Designing an antibody Fv against an ACB domain-containing protein

The target is an ACB domain-containing protein from Ecdysozoa, possibly a single domain of it: MGSAVEEAFEKSAADVRNLKSRPTDSELLEVYGLYKQATVGDNNEDAPRFLEFKAKSKWSAWKSYEGISKEEAMQKYTEKVQELVKKYGLT

The starting Fv, with heavy chain (HC) and light chain (LC) each numbered sequentially: VH: EVKLEESGGGLVQPGGSMKLSCVASRFTIRLLAMNWVRQSPEKGLEWVAQIEPKALNYATHYAESVKGRFTISRDDSKSSVYLQMNNLRAEDTGIYYCTGIFFKNWGQGTLVTVSA VL: DIVMTQAAPSVPVTPGESVSISCRSSKSVLIDNGISLLYWFLQRPGQSPQLLIYRASERDSGVPDRFSGSGSGTAFTLRISRVEAEDVGVYYCMQSYEEPLTFGAGTKLELK

The predicted pose of the binder on its target:
């Protein structure tokens, strides 16, 4: 059953791959964290032991949204992607 | 564009104190671990300290040479990182850079000179 | 502490030539998934360090493909093909396998 929130989320996931320019690492981490919270829910994985910086940062970004419902995460994801589309443009 | 800007450096006598600031503009640092790295002609590039983001409880990490004398802190609402330096020594002289965990964005550095 | 050794303090080069810069670590920086936690930076005169390579071989976004990294474990090489005047500066390796993060002493690339 697709809701308007789910449909907007799916469109945003497609749009973020079509930005004209690459977002900053901080912007990409925000998008990643919200996407994982929206699709998986709370981060229940252990923190990485040997830091590859990307893996640990992705883990932390996802963890930062702990407690937010999947539906709320979808809404926040959509809002963030819309900001990036406005800032960077679509192809 | 992303910019990190360090400030607060200057001349200080041995045993003195100084606080460095680093402000990020046009992006948030709240999801990133942040570092201080210093550079001197004698020792080259030297990692000094790291502070983790909120998800890792703002945990701090220090090079052995600065433990007990330096304190790294952050204020995510101001997109800022700080380095409180106490009991400064001649070997602390150098250019201090602020950089994120990916080491992609570096400030221009702020010079700290510890001299009698 | 992991010691990062760049044996050559400087390397002279003629524009258009290729050059290799070596880095060795005193301990393997290879993690379980086959990635070596090794970085290369360029510091041009009067500038802050610039990331070139991470994970021993991955170019950072916007870094020209004439820069390439290779090696694994304890021995690493940065290769610069068709050197340009803007490549002049000091090249540093760094490991992030364990605390403290440590840098090599640098290798200065100089035009002949």
């Amino acid at each position: 059953m697709g809701s308007a929130v789910e449909e907007a989320f799916e469109k945003s996931a497609a749009d973020v791959r079509n930005l004209k320019s690459r977002p900053t690492d901080s912007e990409l981490l925000e998008v990643y964290g919200l996407y994982k919270q929206a699709t998986v829910g709370d981060n229940n994985e252990d923190a990485p032991r040997f830091l590859e910086f990307k893996a640990k940062s992705k883990w932390s970004a996802w963890k930062s949204y702990e407690g937010i419902s999947k539906e709320e995460a979808m809404q926040k994801y959509t809002e963030k992607v819309q900001e990036l589309v406005k800032k960077y443009g679509l192809t | 564009e992303v910019k990190l800007e360090e400030s607060g450096g200057g001349l200080v006598q041995p045993g003195g104190s100084m606080k460095l600031s680093c402000v990020a503009s046009r992006f948030t640092i709240r999801l990133l671990a942040m570092n201080w790295v210093r550079q001197s002609p004698e020792k080259g590039l030297e990692w000094v300290a790291q502070i983790e983001p909120k998800a890792l409880n703002y945990a701090t990490h220090y090079a052995e040479s600065v433990k007990g004398r330096f304190t790294i802190s952050r204020d995510d609402s101001k997109s800022s990182v700080y380095l409180q330096m106490n009991n400064l020594r001649a070997e602390d002289t150098g250019i201090y850079y602020c950089t994120g965990i990916f080491f992609k964005n570096w400030g221009q550095g702020t010079l700290v000179t510890v001299s009698a | 502490d992991i010691v990062m050794t760049q044996a050559a303090p400087s390397v002279p080069v003629t524009p258009g030539e290729s050059v290799s810069i070596s880095c060795r670590s005193s301990k393997s920086v290879l993690i379980d998934n086959g990635i070596s936690l090794l970085y290369w930076f360029l510091q041009r005169p009067g500038q802050s360090p610039q990331l070139l390579i991470y994970r021993a071989s991955e170019r950072d976004s916007g870094v020209p493909d004439r820069f390439s990294g290779s090696g694994s474990g304890t021995a690493f090489t940065l290769r610069i093909s068709r050197v340009e005047a803007e490549d002049v500066g000091v090249y540093y390796c760094m490991q992030s396998y364990e605390e403290p993060l440590t840098f090599g002493a640098g290798t200065k690339l100089e035009l002949k």

All structures here are modelled, and every effect on binding is predicted from them rather than measured.

HC Leu56, in CDR-H2, rests against target Lys56 and Trp59. What does HC L56W do?

Prediction: The design comes out behind the starting sequence, which remains the parent. Tryptophan keeps both contacts, reaches target Ala47 and hydrogen-bonds to Ser60. However, HC Ala55 loses target Lys63 and HC Lys104 stops packing against target Asp25, so the large ring may gain its contacts at the expense of the fit elsewhere.

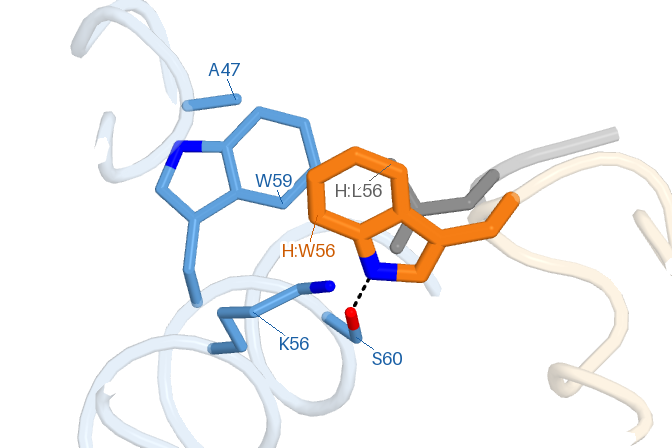
HC L56W with target Ala47, Lys56, Trp59 and Ser60; in close-ups the old side chain is gray, the new one orange and the target's residues blue. The close-ups each come from a single predicted structure, whose polar contacts are dashed; the description keeps to bonds found in a majority of the models.

HC Leu32 grazes target Leu29, LC Leu37 lies against target Glu52, and LC Leu101 meets target Phe53. How does a design combining HC L32R, LC L37I and LC L101F fare?

Prediction: It falls far behind, and the parent sequence is kept. The model cannot place it reliably on the target. A new charge beside a leucine or extra bulk against Phe53 could be responsible, but the mutations cannot be judged separately.

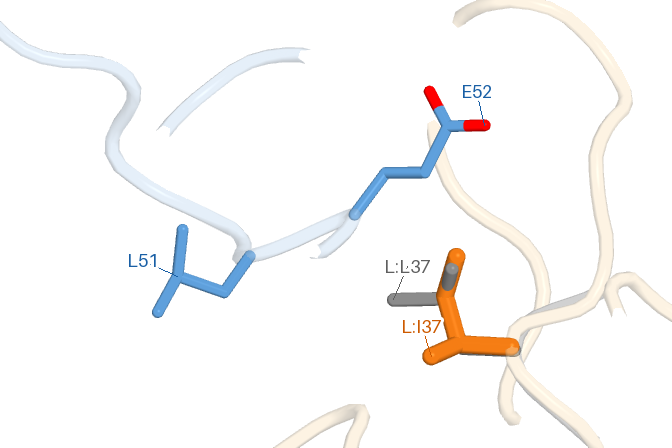
LC L37I laid onto the parent's pose, with target Leu51 and Glu52.

HC Ala55 sits against target Ser60 and Lys63. What follows when HC A55G removes its methyl group?

Prediction: This design comes out ahead and becomes the parent sequence. Glycine only brushes target Trp59, Ser60, Lys63 and Ser64, while HC Leu56 gains contact with target Ser60 and LC Ile31 with target Glu52. Less bulk and a more flexible backbone probably let CDR-H2 settle better against this helix.

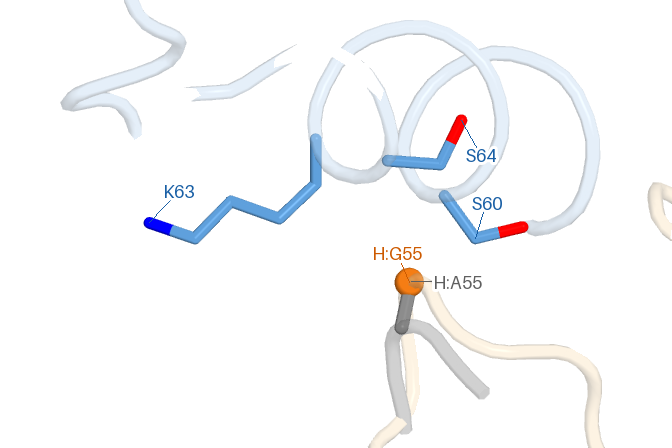
HC A55G with target Ser60, Lys63 and Ser64.

In CDR-H1, HC Leu31 contacts target Leu29, Glu30 and Ala61. How does the polar replacement HC L31Q compare?

Prediction: Glutamine puts the design ahead and is carried forward. It preserves the packing and adds hydrogen bonds to target Ser64 and Tyr65, although HC Arg30 gives up its own bond to Tyr65. The backbone of HC Arg26 also bonds to target Lys87. The site seems to suit a side chain whose carbon stem can pack while its tip pairs with nearby hydroxyls.

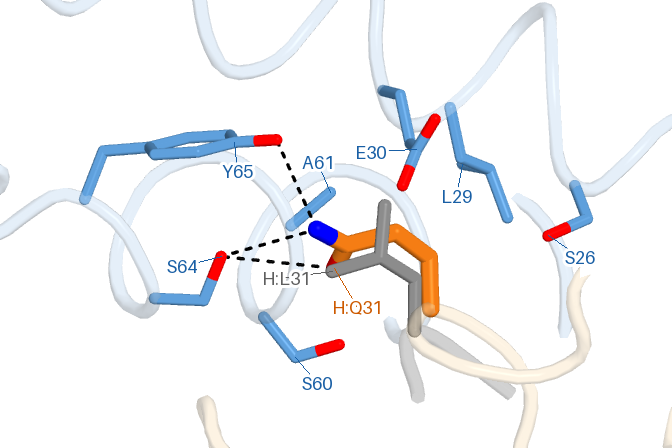
HC L31Q with target Leu29, Glu30, Ala61, Ser64 and Tyr65.

HC Thr28 makes a backbone hydrogen bond with target Ser26, HC Gly55 skims the helix around target Ser60, and LC Leu37 touches target Glu52. What happens with HC T28H, HC G55L and LC L37Y together?

Prediction: The design lands far behind the parent sequence and is dropped. No dependable bound arrangement emerges. Each mutation adds bulk, so crowding is plausible, though its source cannot be singled out.

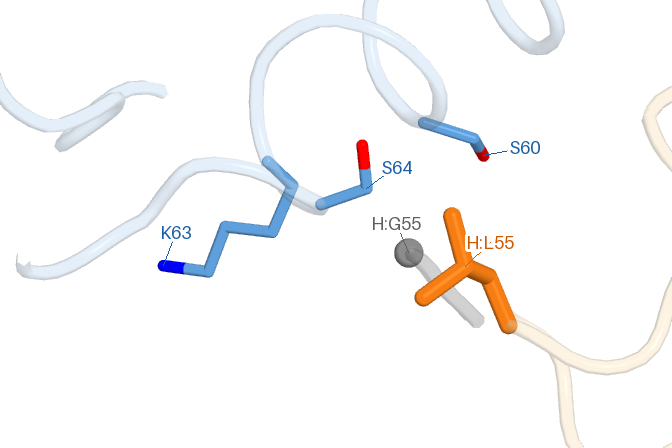
HC G55L with target Ser60, Lys63 and Ser64.

HC Thr28 still has its backbone bond with target Ser26, HC Leu56 covers target Lys56, Trp59 and Ser60, and HC Ile101 abuts target Phe53. Where do HC T28N, HC L56S and HC I101V leave the design?

Prediction: It comes out ahead, and all three mutations enter the parent sequence. HC Asn28 keeps the backbone bond and adds a further hydrogen bond to target Ser26, which also gains a backbone bond with HC Gln31. HC Ser56 trades packing for a hydrogen bond to target Ser60, and HC Val101 stays against target Phe53. Some contacts disappear, including HC Arg26 with target Lys87 and LC Tyr39 with target Phe53. Better polar pairing may outweigh these losses, but the credit belongs to the set.

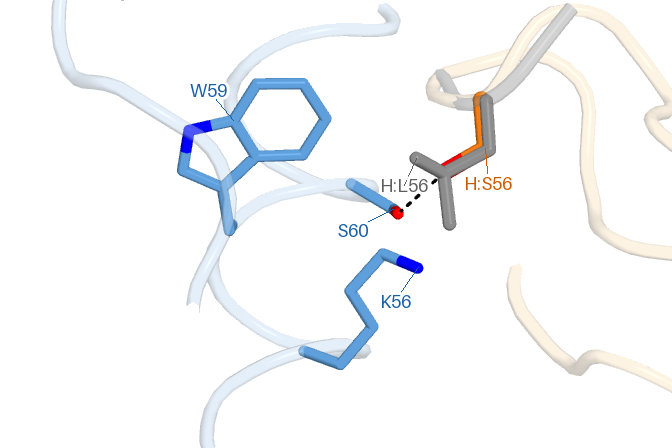
HC L56S with target Lys56, Trp59 and Ser60.

HC Arg30 forms a salt bridge with target Glu30 and lies near the similarly charged target Lys80. What is the effect of reversing its charge with HC R30D?

Prediction: The design comes out about level, so arginine stays. Aspartate loses the bridge and sits near the negative Glu30, but the repulsion from Lys80 is gone. With both charges nearby, the position may offer little net advantage to either sign.

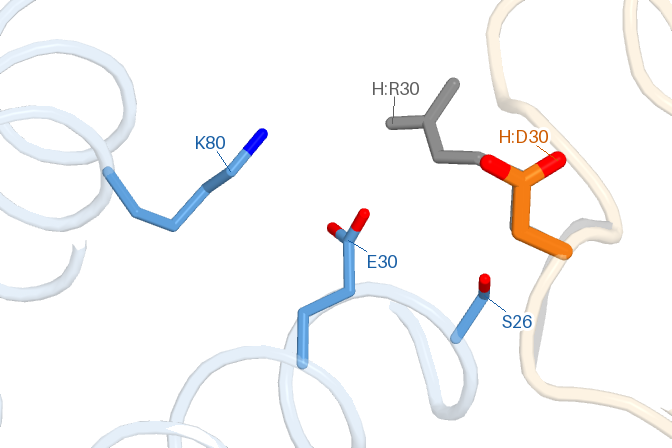
HC R30D with target Ser26, Glu30 and Lys80.

HC Ile29 hardly reaches target Ser26, LC Asp32 has no consistent target contact, and LC Ser96 lies against target Phe53. How do HC I29L, LC D32Y and LC S96Y perform together?

Prediction: They leave the design far behind, and none is kept. LC Tyr32 meets target Phe50 and LC Tyr96 meets target Phe53, while HC Leu29 makes no lasting contact. Meanwhile HC Phe103 loses Phe53, and HC Asn28 and HC Gln31 each lose a bond to target Ser26. The added rings may push the heavy chain out of position, although no mutation is tested alone.

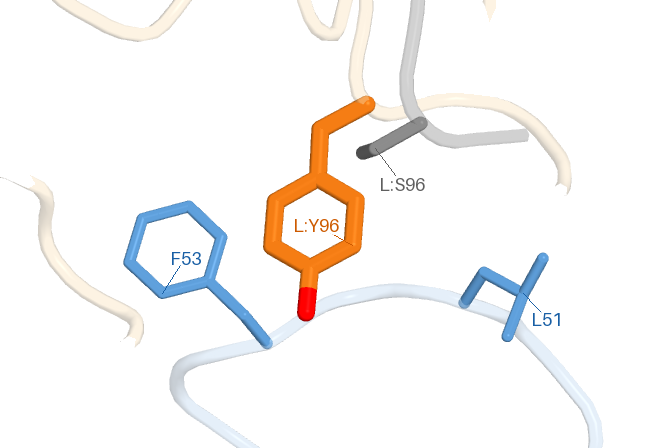
LC S96Y with target Leu51 and Phe53.

HC Gly55 has only glancing contact with target Trp59, Ser60, Lys63 and Ser64. What does HC G55M bring?

Prediction: Methionine comes out far behind, and the parent sequence keeps glycine. The new side chain packs against target Ser60, Lys63 and Ser64, but HC Asn28 loses a hydrogen bond to target Ser26 and HC Arg30 loses its bridge to target Glu30. Since even alanine trails glycine, a side chain here probably acts as a wedge that shifts the neighbouring loop.

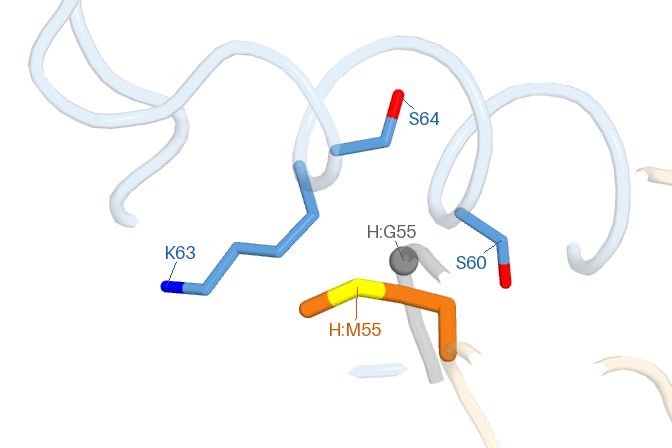
HC G55M with target Ser60, Lys63 and Ser64.

HC Phe102, in CDR-H3, presses against target Asp25, Phe53 and Lys54, while HC Gly55 brushes the helix at target Ser60 and LC Tyr97 just reaches target Leu51. What comes of HC G55S, HC F102I and LC Y97W?

Prediction: This combination finishes far behind and is set aside. Its position on the target is too uncertain to read contacts from. Losing the ring at HC 102 and adding a side chain at HC 55 are both possible causes, and the tryptophan cannot be cleared either.

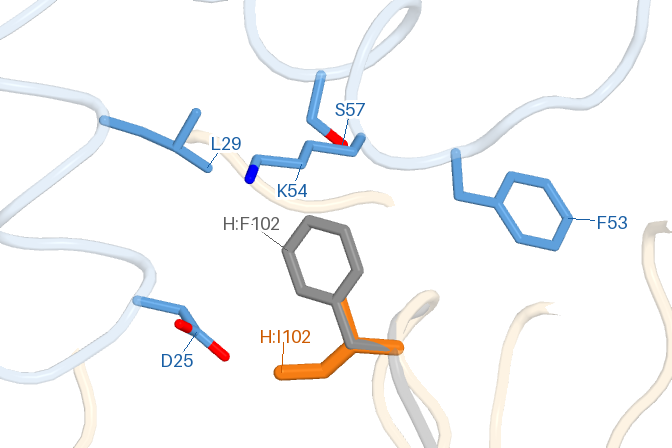
HC F102I laid onto the parent's pose, with target Asp25, Leu29, Phe53, Lys54 and Ser57.

The neighbours of HC Phe102 on the target include the acidic Asp25 as well as Phe53 and Lys54. How does HC F102K fare alone?

Prediction: It comes out far behind, so phenylalanine is retained. The model finds no convincing way to seat this design. Lysine could in principle pair with Asp25, but it gives up a broad hydrophobic face and brings positive charge toward Lys54. The ring probably serves as an anchor.

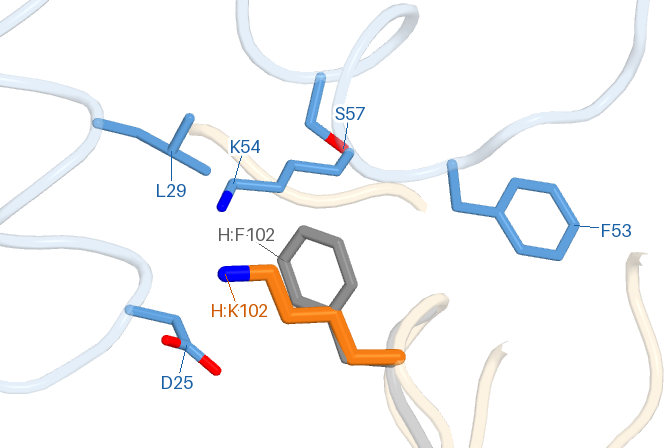
HC F102K laid onto the parent's pose, with target Asp25, Leu29, Phe53, Lys54 and Ser57.

HC Asn28 hydrogen-bonds to target Ser26, partly through the backbone. What does the similarly shaped but charged replacement HC N28D do?

Prediction: There is no clear difference, and the parent sequence stands. Aspartate keeps only the backbone bond and places negative charge near target Glu30. The contacts look less favorable and do not explain the even result.

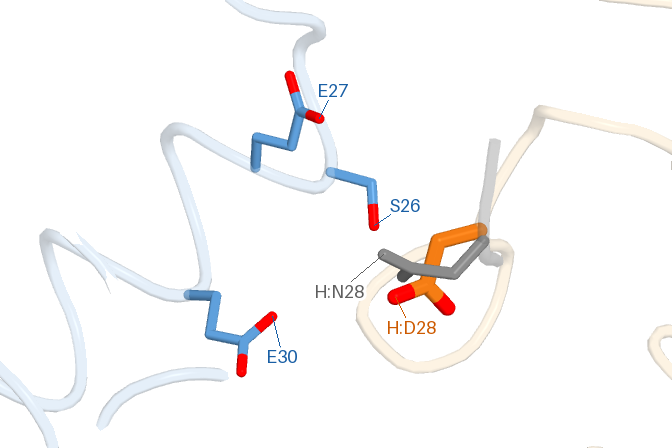
HC N28D with target Ser26, Glu27 and Glu30.

HC Ile29 makes only faint contact with target Ser26. How does HC I29K compare?

Prediction: The design comes out roughly even and is not adopted. Lysine touches Ser26 just as lightly, with small contact gains and losses elsewhere. This side chain appears to contribute little directly to the interface.

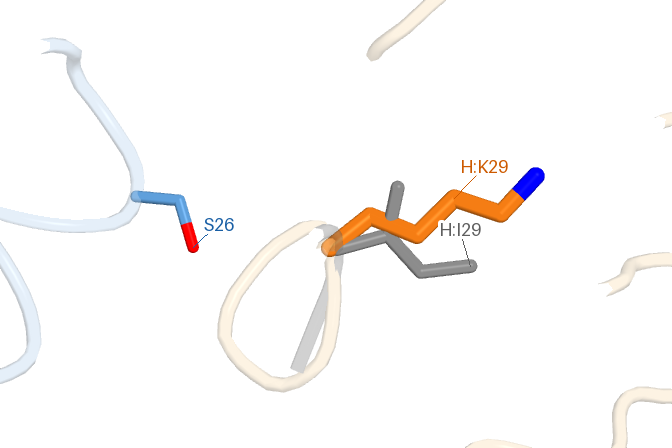
HC I29K with target Ser26.

LC Ser96, in CDR-L3, borders target Phe53. What is the result of LC S96P?

Prediction: Neither design pulls ahead, so serine remains. Proline also packs against Phe53, while LC Leu101 shifts from that ring to target Leu51. A compact residue seems sufficient here, with no evident need for the hydroxyl.

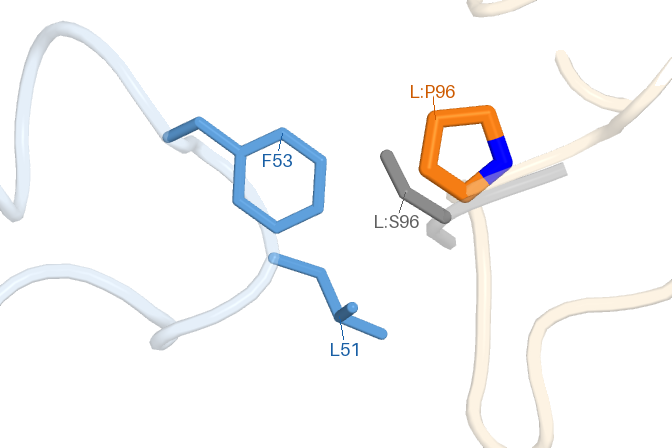
LC S96P with target Leu51 and Phe53.

HC Lys104 lies against target Asp25 and forms a salt bridge with it. What happens with HC K104S?

Prediction: The design is about level with the parent sequence, which is kept. Serine scarcely reaches Asp25, so the bridge is lost. Elsewhere, HC Ser56 gains a backbone bond with target Ser60, and LC Arg55 no longer sits near the like charge of target Lys54. These shifts may compensate, or the bridge may simply be worth little.

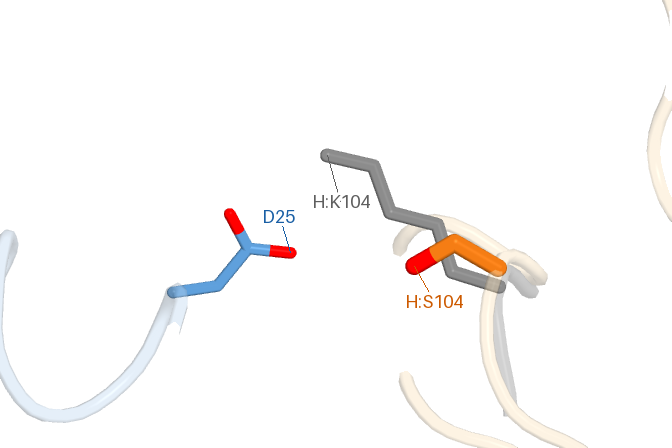
HC K104S with target Asp25.

The best design overall carries HC T28N, L31Q, A55G, L56S and I101V, with the light chain unchanged. It comes out far ahead of the start in the prediction, and its interface is modelled with confidence.

Its sequence is: VH: EVKLEESGGGLVQPGGSMKLSCVASRFNIRQLAMNWVRQSPEKGLEWVAQIEPKGSNYATHYAESVKGRFTISRDDSKSSVYLQMNNLRAEDTGIYYCTGVFFKNWGQGTLVTVSA VL: DIVMTQAAPSVPVTPGESVSISCRSSKSVLIDNGISLLYWFLQRPGQSPQLLIYRASERDSGVPDRFSGSGSGTAFTLRISRVEAEDVGVYYCMQSYEEPLTFGAGTKLELK

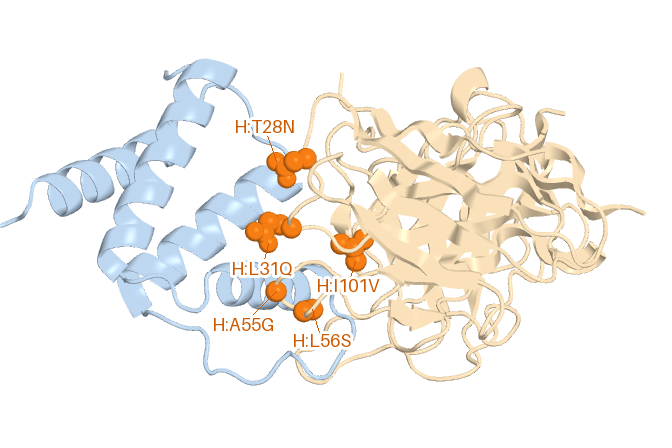
The whole final complex, with the target pale blue, the binder pale orange and the side chains that differ from the start as orange spheres.

What, then, does this target want from a binder? The predictions favor hydrophobic packing around target Phe53, supplied by HC Val101, Phe102 and Phe103 and LC Leu101, with a compact serine or proline at LC 96. The case is strongest for keeping the ring at HC 102. Beside this core, LC Ile31 and Leu37 pack against target Glu52.

Along the target's helices, the predictions favor neutral hydrogen-bonding side chains, especially glutamine at HC 31 reaching target Ser64 and Tyr65. Asparagine at HC 28 pairs with target Ser26 and serine at HC 56 with target Ser60, though these are supported only as part of a combination, and aspartate does about as well at HC 28. HC 55 does best as glycine.

The salt bridges from HC Arg30 and HC Lys104 each appear dispensable, while those from HC Glu52 to target Lys56 and LC Arg55 to target Glu52 remain untested. The predictions argue against lysine at HC 102 and added bulk at HC 55 or 56, where new local contacts come with losses elsewhere in the interface.